The binder covers a mostly helical surface of a bacterial four-helix bundle protein, where a nonpolar patch lies beside a run of glutamines, serines and other polar side chains.

Target sequence: MNDLKDRTKKFALDVIRLCAQFPKSPEFQIITRQLMRSATSVAANYRAACRGKSKADFISKLSTVEEEADESLLWLEMLIELSQKAIPELRRLENEAQQLVAIMVSSKKTARGGDKGRP

The binder is a nanobody, starting from this sequence: QVQLQESGGGLVQPGGSLRLSCAASGFTVRGYFMSWVRQAPGEGREWVSSISFGRGYTWYADSVKGRFTIARDNVKNTLYLLMDSLKSDDTAVYYCAKITVDYPALIVFYWGQGTQVTVSS

Computed backbone of the complex, before any changes:
Amino acid sequence: MNDLKDRTKKFALDVIRLCAQFPKSPEFQIITRQLMRSATSVAANYRAACRGKSKADFISKLSTVEEEADESLLWLEMLIELSQKAIPELRRLENEAQQLVAIMVSSKKTARGGDKGRP
Amino acid sequence: QVQLQESGGGLVQPGGSLRLSCAASGFTVRGYFMSWVRQAPGEGREWVSSISFGRGYTWYADSVKGRFTIARDNVKNTLYLLMDSLKSDDTAVYYCAKITVDYPALIVFYWGQGTQVTVSS
């Protein structure tokens, strides 16, 4: 996986597909709508970060991506707790959200001068 | 100069074990998000495991959870993948990956050259 633009877009699409599988009761509808909003925001804001004009602007936009990924993680955790059955895709996306948060933290550290950027 | 060199692959029987190593130079492994990925013949790359910087939270693909362990040795500046209970489906070239920021402002993974793991009877 070489391009985080593709990875964040895939995350958002996979979340949308997952959300269609839950019951239509109010508690699931509320959470899945929030999850879809935050997950699509991860992709949109990362794409915006890639169009940044400076490292400072890039770092600021990565903070927004981090917040949206962490919010997505919260909603995924809630869906895991509310689900009566194990859903492997739900756990896979929980793991992906956790990694996206960690990636944003590490990338901000790198952008601030922890690494030269290119190998 | 950043370099990643994977080793420790080989031919092993089903149920066997291997330890893959990724020797790093030009950066400190503890300071970066690191991953193992694999590519089977004719397949795309499949994520296997990751470790975060610092004390290191770990993640595993469902296909390897419980059988593989990602670890690092900060003294040797080396990332490991300890593989137990190997199956034929684990046959692949395994790559060590480091997150970095590519100017202008992209987050990318830098890869080593890979090490072949073959699981066959």
């Amino acid at each position: 996986m070489n391009d985080l633009k593709d990875r964040t877009k895939k995350f958002a699409l996979d979340v949308i597909r997952l959300c269609a599988q839950f019951p239509k009761s109010p508690e699931f509808q509320i959470i899945t709508r929030q999850l879809m909003r935050s997950a699509t925001s991860v992709a949109a804001n990362y794409r915006a970060a890639c169009r940044g004009k400076s490292k400072a602007d890039f770092i600021s936009k990565l903070s927004t991506v981090e917040e949206e990924a962490d919010e997505s993680l919260l909603w995924l955790e809630m869906l895991i707790e509310l689900s009566q059955k194990a859903i492997p895709e739900l756990r896979r996306l929980e793991n992906e959200a956790q990694q996206l948060v960690a990636i944003m933290v590490s990338s901000k550290k790198t952008a601030r001068g922890g690494d030269k950027g290119r190998p | 100069q950043v370099q990643l060199q994977e080793s420790g692959g080989g031919l092993v029987q089903p149920g066997g074990s291997l330890r893959l190593s990724c020797a790093a130079s030009g950066f400190t492994v503890r300071g970066y998000f690191m991953s193992w990925v694999r590519q089977a013949p004719g397949e795309g790359r499949e994520w296997v495991s990751s470790i975060s910087f610092g004390r290191g939270y770990t993640w595993y693909a469902d296909s390897v959870k419980g059988r593989f362990t990602i670890a690092r040795d900060n003294v040797k500046n080396t990332l490991y993948l300890l593989m137990d209970s190997l199956k034929s489906d684990d046959t692949a070239v395994y790559y060590c990956a480091k997150i970095t920021v590519d100017y202008p402002a992209l987050i990318v993974f830098y890869w080593g050259q890979g090490t072949q793991v073959t699981v066959s009877s």

Numbering runs sequentially along each chain, not by an antibody convention. Every structure and outcome here comes from computation, not laboratory measurement. Each round makes one or two swaps in the template, the best design so far.

Would S50->D be a step backward for this binder? Yes, predicted binding worsens sharply. In the template, S50 of CDR2 hydrogen-bonds to target Q99. With aspartate, the binder has no reliable placement, perhaps because this spot accepts a small neutral hydroxyl more readily than a charge that must shed water.

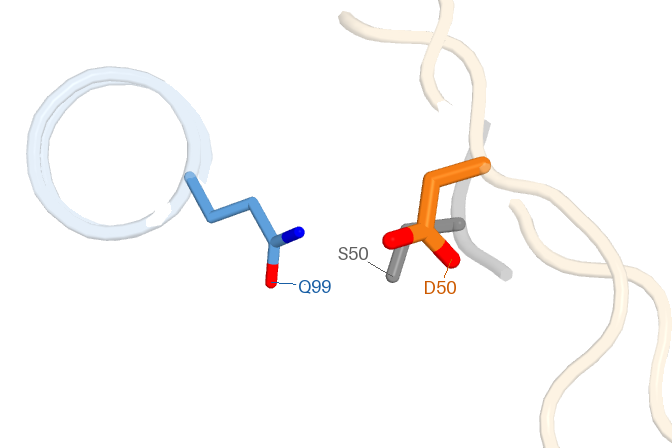
S50->D beside target Q99, with the old side chain gray, the new one orange and the target's residues blue. Each close-up shows one of several predicted models, with close polar atoms joined by dashes; a bond that most other predictions lack is treated as absent in the text.

Is I99->G with I107->E a neutral change as far as binding goes? No, it's predicted to be highly detrimental. Both positions lie in CDR3: I99 rests on target I103, and I107 nestles among target L4, Y46, F58, L62, M104 and S107. No dependable complex emerges. Removing one nonpolar side chain and charging another could each be responsible.

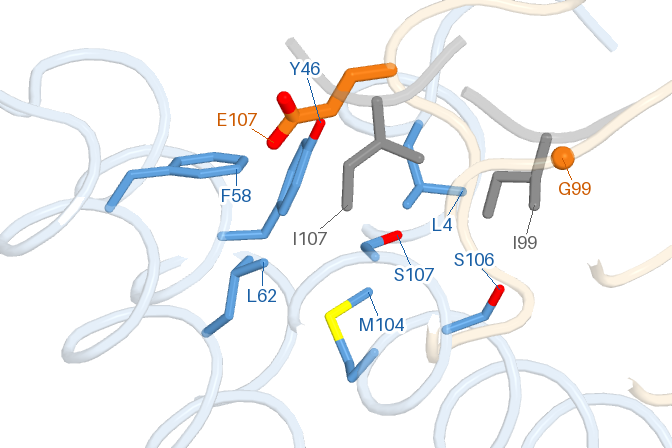
I107->E and I99->G laid onto the template's pose, with target L4, Y46, F58, L62, M104, S106 and S107.

Does the variant with F53->H and Y103->Q hold on to the target more tightly? Seemingly not; its predicted grip loosens greatly. F53 in CDR2 lies against target V105 and S106, while Y103 in CDR3 only grazes target K55. Both become more polar, but the variant's placement is too uncertain to show which matters.

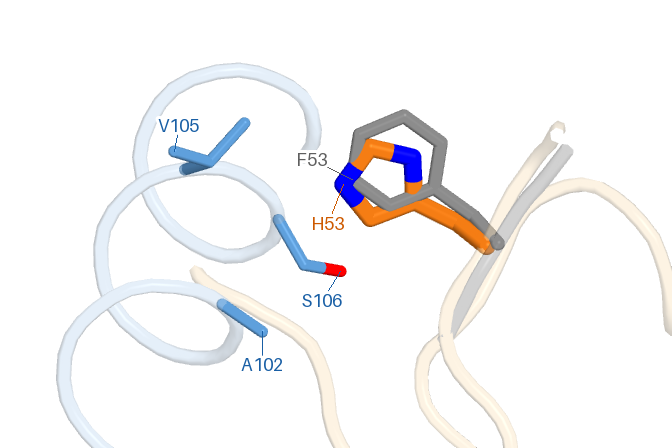
F53->H laid onto the template's pose, with target A102, V105 and S106.

Would F53->W with T100->V set the binder back? No, the prediction is more like standing still. The larger ring at 53 keeps target V105 and trades S106 for A102. In CDR3, T100 brushes target T110, whereas valine makes no lasting contact. Binder Y32 gains a hydrogen bond to the target's D115 backbone, and binder L106 leaves target C50. These shifts may cancel out, and the starting design remains the template.

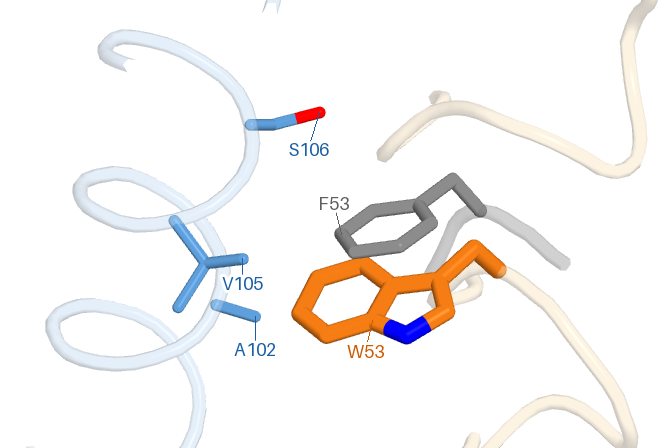
F53->W with target A102, V105 and S106.

Is Y32->L with S50->E neutral for binding? No, it's computed to be very harmful. The template sets Y32 of CDR1 against target D115 and bonds S50 to target Q99, but the variant cannot be placed with confidence. A second acid at 50 echoes the aspartate result, although losing the tyrosine ring may also contribute.

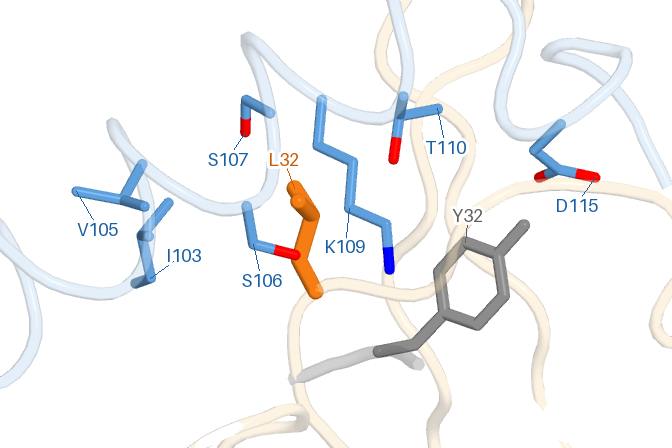
Y32->L laid onto the template's pose, with target I103, V105, S106, S107, K109, T110 and D115.

Does the F33->R variant grip the target more tightly? Seemingly not; its modelled hold is far weaker. F33 in CDR1 spreads over target Q99, A102 and I103. Arginine yields no trustworthy arrangement, and its flexible, charged side chain is probably a poor substitute for a flat ring on this largely nonpolar spot.

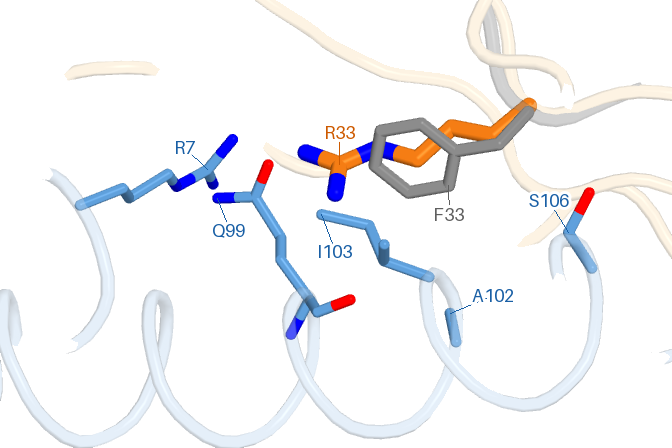
F33->R laid onto the template's pose, with target R7, Q99, A102, I103 and S106.

Would F33->L be a step backward? Yes, predicted binding worsens, though less than with arginine. Leucine stays nonpolar, yet the binder's position is again uncertain. This suggests that covering target Q99, A102 and I103 takes the breadth of a ring as well as its oiliness.

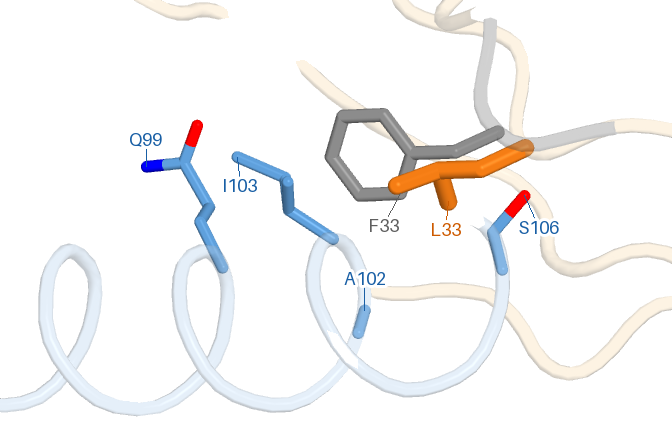
F33->L with target Q99, A102, I103 and S106.

Is F33->Y a neutral change for binding? No, it's predicted to be beneficial, and the variant becomes the template. Tyrosine keeps the ring against target Q99, A102 and I103, adds a hydrogen bond to Q99, and bonds through its backbone to target S106. Binder S50 gives up its own bond to Q99, so the new hydroxyl appears to take over that partner.

Nearby, binder Y32 gains contact with target K109 and a hydrogen bond to the D115 backbone, while binder F53 moves from target S106 to A102. The benefit plausibly comes from adding polar bonding without sacrificing the ring.

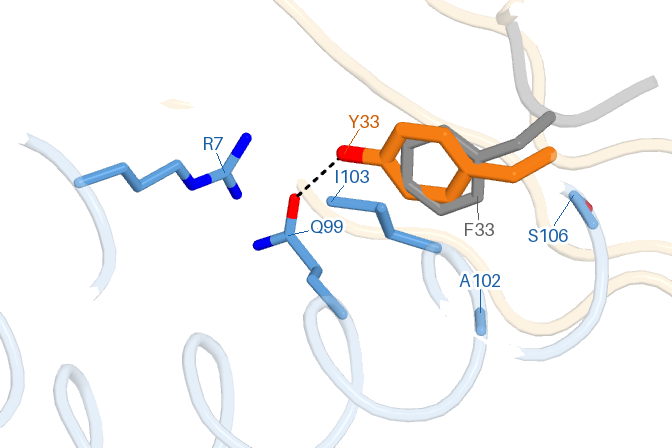
F33->Y with target R7, Q99, A102, I103 and S106.

Does the L106->G variant hold on more tightly? Seemingly yes; predicted binding improves, and the swap joins the template. In the preceding design, this CDR3 leucine has no consistent contact, and glycine only skims target Y46, C50 and F58. The gains come from its neighbours: binder I99 reaches target S106, binder Y103 hydrogen-bonds to the target's S54 backbone, and binder I107 meets target I103, although binder A105 leaves target C50. Glycine may free the loop to settle more closely.

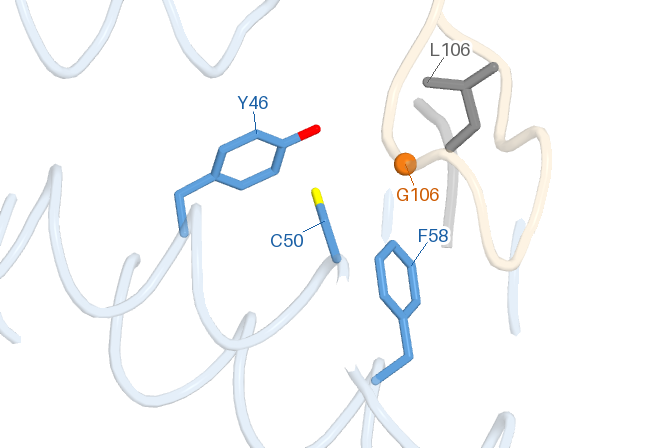
L106->G with target Y46, C50 and F58.

Would F53->V be a step backward for this binder? Yes, computed binding worsens. Phenylalanine presses against target A102 and V105, whereas the shorter valine hardly reaches them or S106. Lost packing is one possible cause, and another is that valine's branching next to the backbone suits this loop poorly.

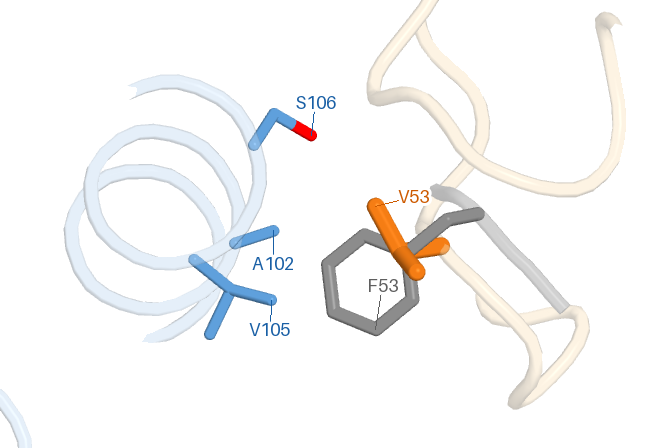
F53->V with target A102, V105 and S106.

Is P104->E neutral as far as binding goes? Yes, it's predicted to be about neutral, and the template stays. Either residue at this CDR3 position merely grazes target C50, which may leave a charge free to face water. Binder I99 loses target S106, and binder Y103 loses its packing and hydrogen bond with target S54, at little apparent cost.

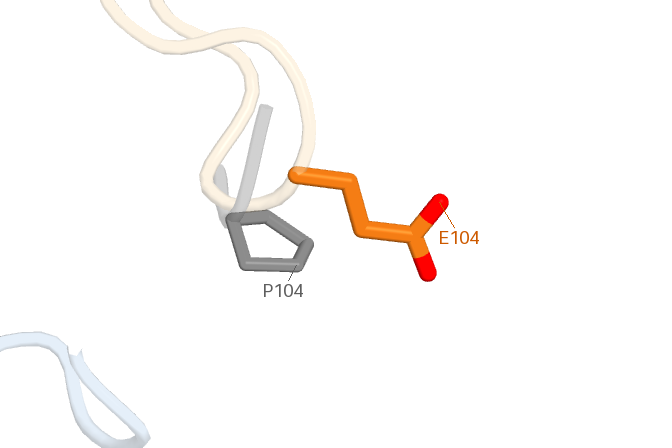
P104->E, with no target residue near enough to draw.

Does the variant with Y33->F and I107->V hold the target more tightly? Seemingly not; its predicted grip loosens. Phenylalanine keeps target A102 and I103 but loses Q99 and the backbone bond to S106. Valine retains target L4, Y46 and S107 but falls short of L62, I103 and M104. Each swap trims away contacts, so the blame cannot be assigned to one alone.

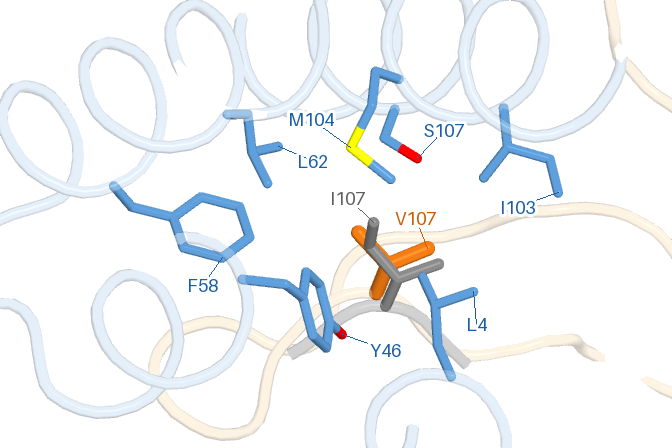
I107->V with target L4, Y46, F58, L62, I103, M104 and S107.

Would I99->H set this binder back? Yes, modelled binding worsens greatly. Isoleucine fits against target I103, S106 and S107. Histidine keeps I103 and even hydrogen-bonds to S106, but the binder shifts and its framework W111 loses target M1. A new hydrogen bond apparently cannot make up for a poorly fitting shape.

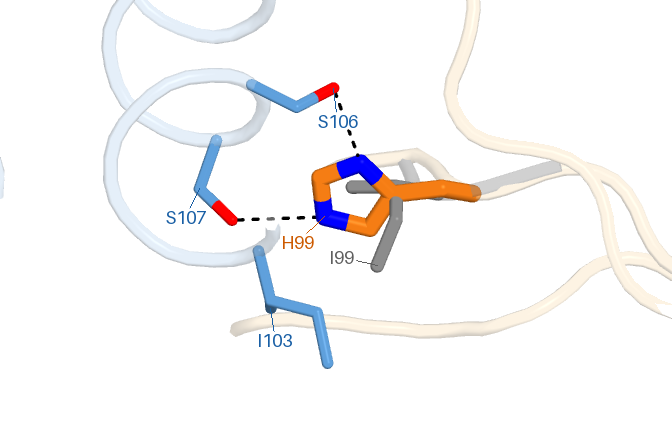
I99->H with target I103, S106 and S107.

Is I99->T a neutral change? No, it's predicted to be strongly detrimental. Threonine branches like isoleucine but is shorter and polar, and no convincing complex results. Together with histidine, this suggests that the space beside target I103, S106 and S107 needs nonpolar bulk, despite the serines lining it.

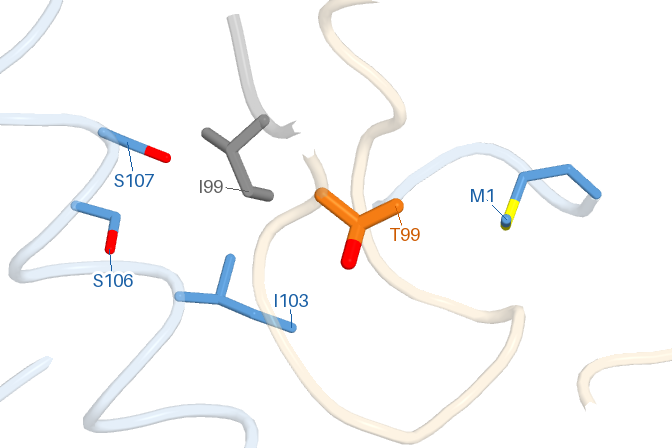
I99->T laid onto the template's pose, with target M1, I103, S106 and S107.

Does the I107->G variant cling more tightly? Seemingly not; its computed grip is far looser. The backbone hydrogen bond to target Y46 survives, but packing against target L4, Y46, L62, I103, M104 and S107 disappears. Binder V101 picks up target Y46 and L62, while binder I99 loses its packing. The I107 side chain therefore seems both to fill the nonpolar patch and to position the surrounding loop.

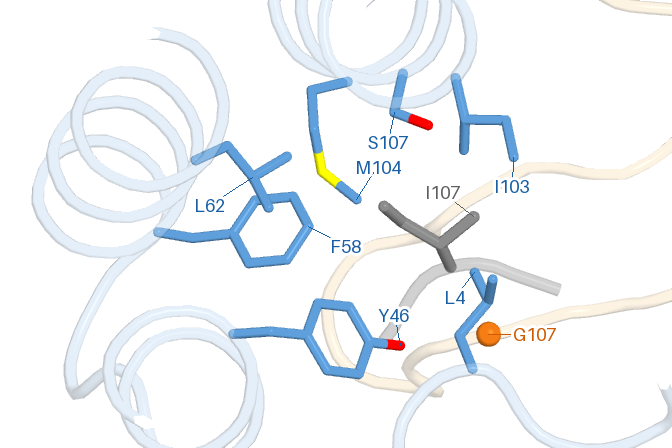
I107->G with target L4, Y46, F58, L62, I103, M104 and S107.

Would F53->A with V108->G be a step backward? No, it's a predicted step forward, and both swaps enter the template. Alanine gives up target A102 and V105 and only brushes S106, while position 108 in CDR3 has no stable contact before or after. Binder V101 gains target A111, but binder I107 loses target I103 and binder W111 loses target M1. These contacts do not explain the improvement, and neither swap is tested alone.

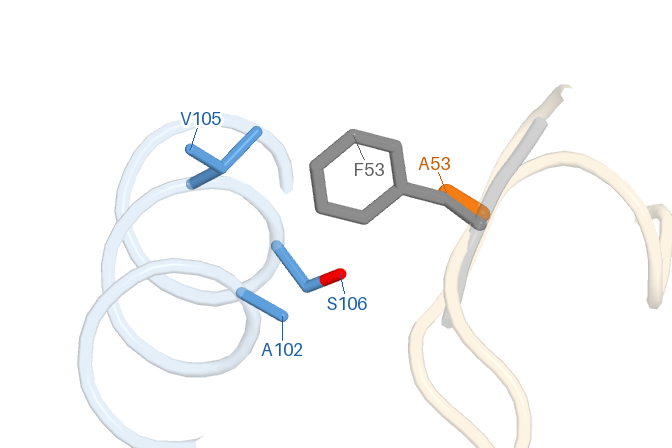
F53->A with target A102, V105 and S106.

The best design overall carries F33->Y, F53->A, L106->G and V108->G. Its predicted binding is far better than the starting design's, and its interface is modelled with confidence.

Final sequence: QVQLQESGGGLVQPGGSLRLSCAASGFTVRGYYMSWVRQAPGEGREWVSSISAGRGYTWYADSVKGRFTIARDNVKNTLYLLMDSLKSDDTAVYYCAKITVDYPAGIGFYWGQGTQVTVSS

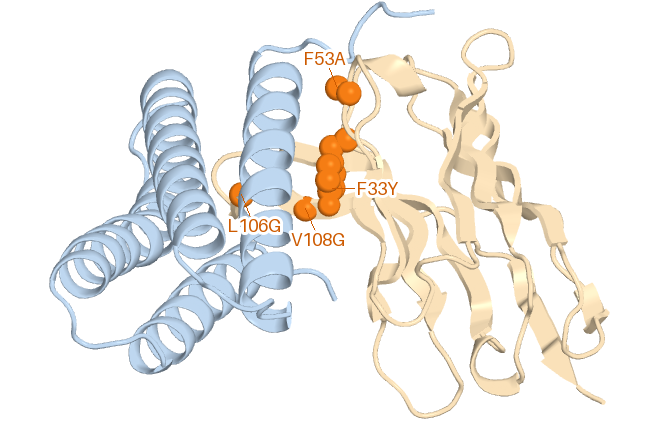
The whole final complex, with the target pale blue, the binder pale orange and the side chains that differ from the start as orange spheres.

Against this target, the predictions favor a nonpolar CDR3 core. Isoleucine at binder position 107 fills the patch around target L4, Y46, L62 and M104, and isoleucine at 99 covers target I103 and S107. In CDR1, they favor tyrosine at 33, which offers a ring to target A102 and I103 and a hydrogen bond to target Q99.

Around that core, the best model sets binder W47 and W59 against target Q99, and binder V101 and Y103 against target F58. Target D115 receives hydrogen bonding from binder Y32 and a salt bridge from binder K98. No round isolates these supporting residues.

The predictions also favor glycine at binder position 106 and, as a pair, alanine at 53 with glycine at 108, although 53 follows no simple size rule. They argue against an acid at binder position 50, losing the ring at 33, polar replacements at 99, and stripping away the side chain at 107.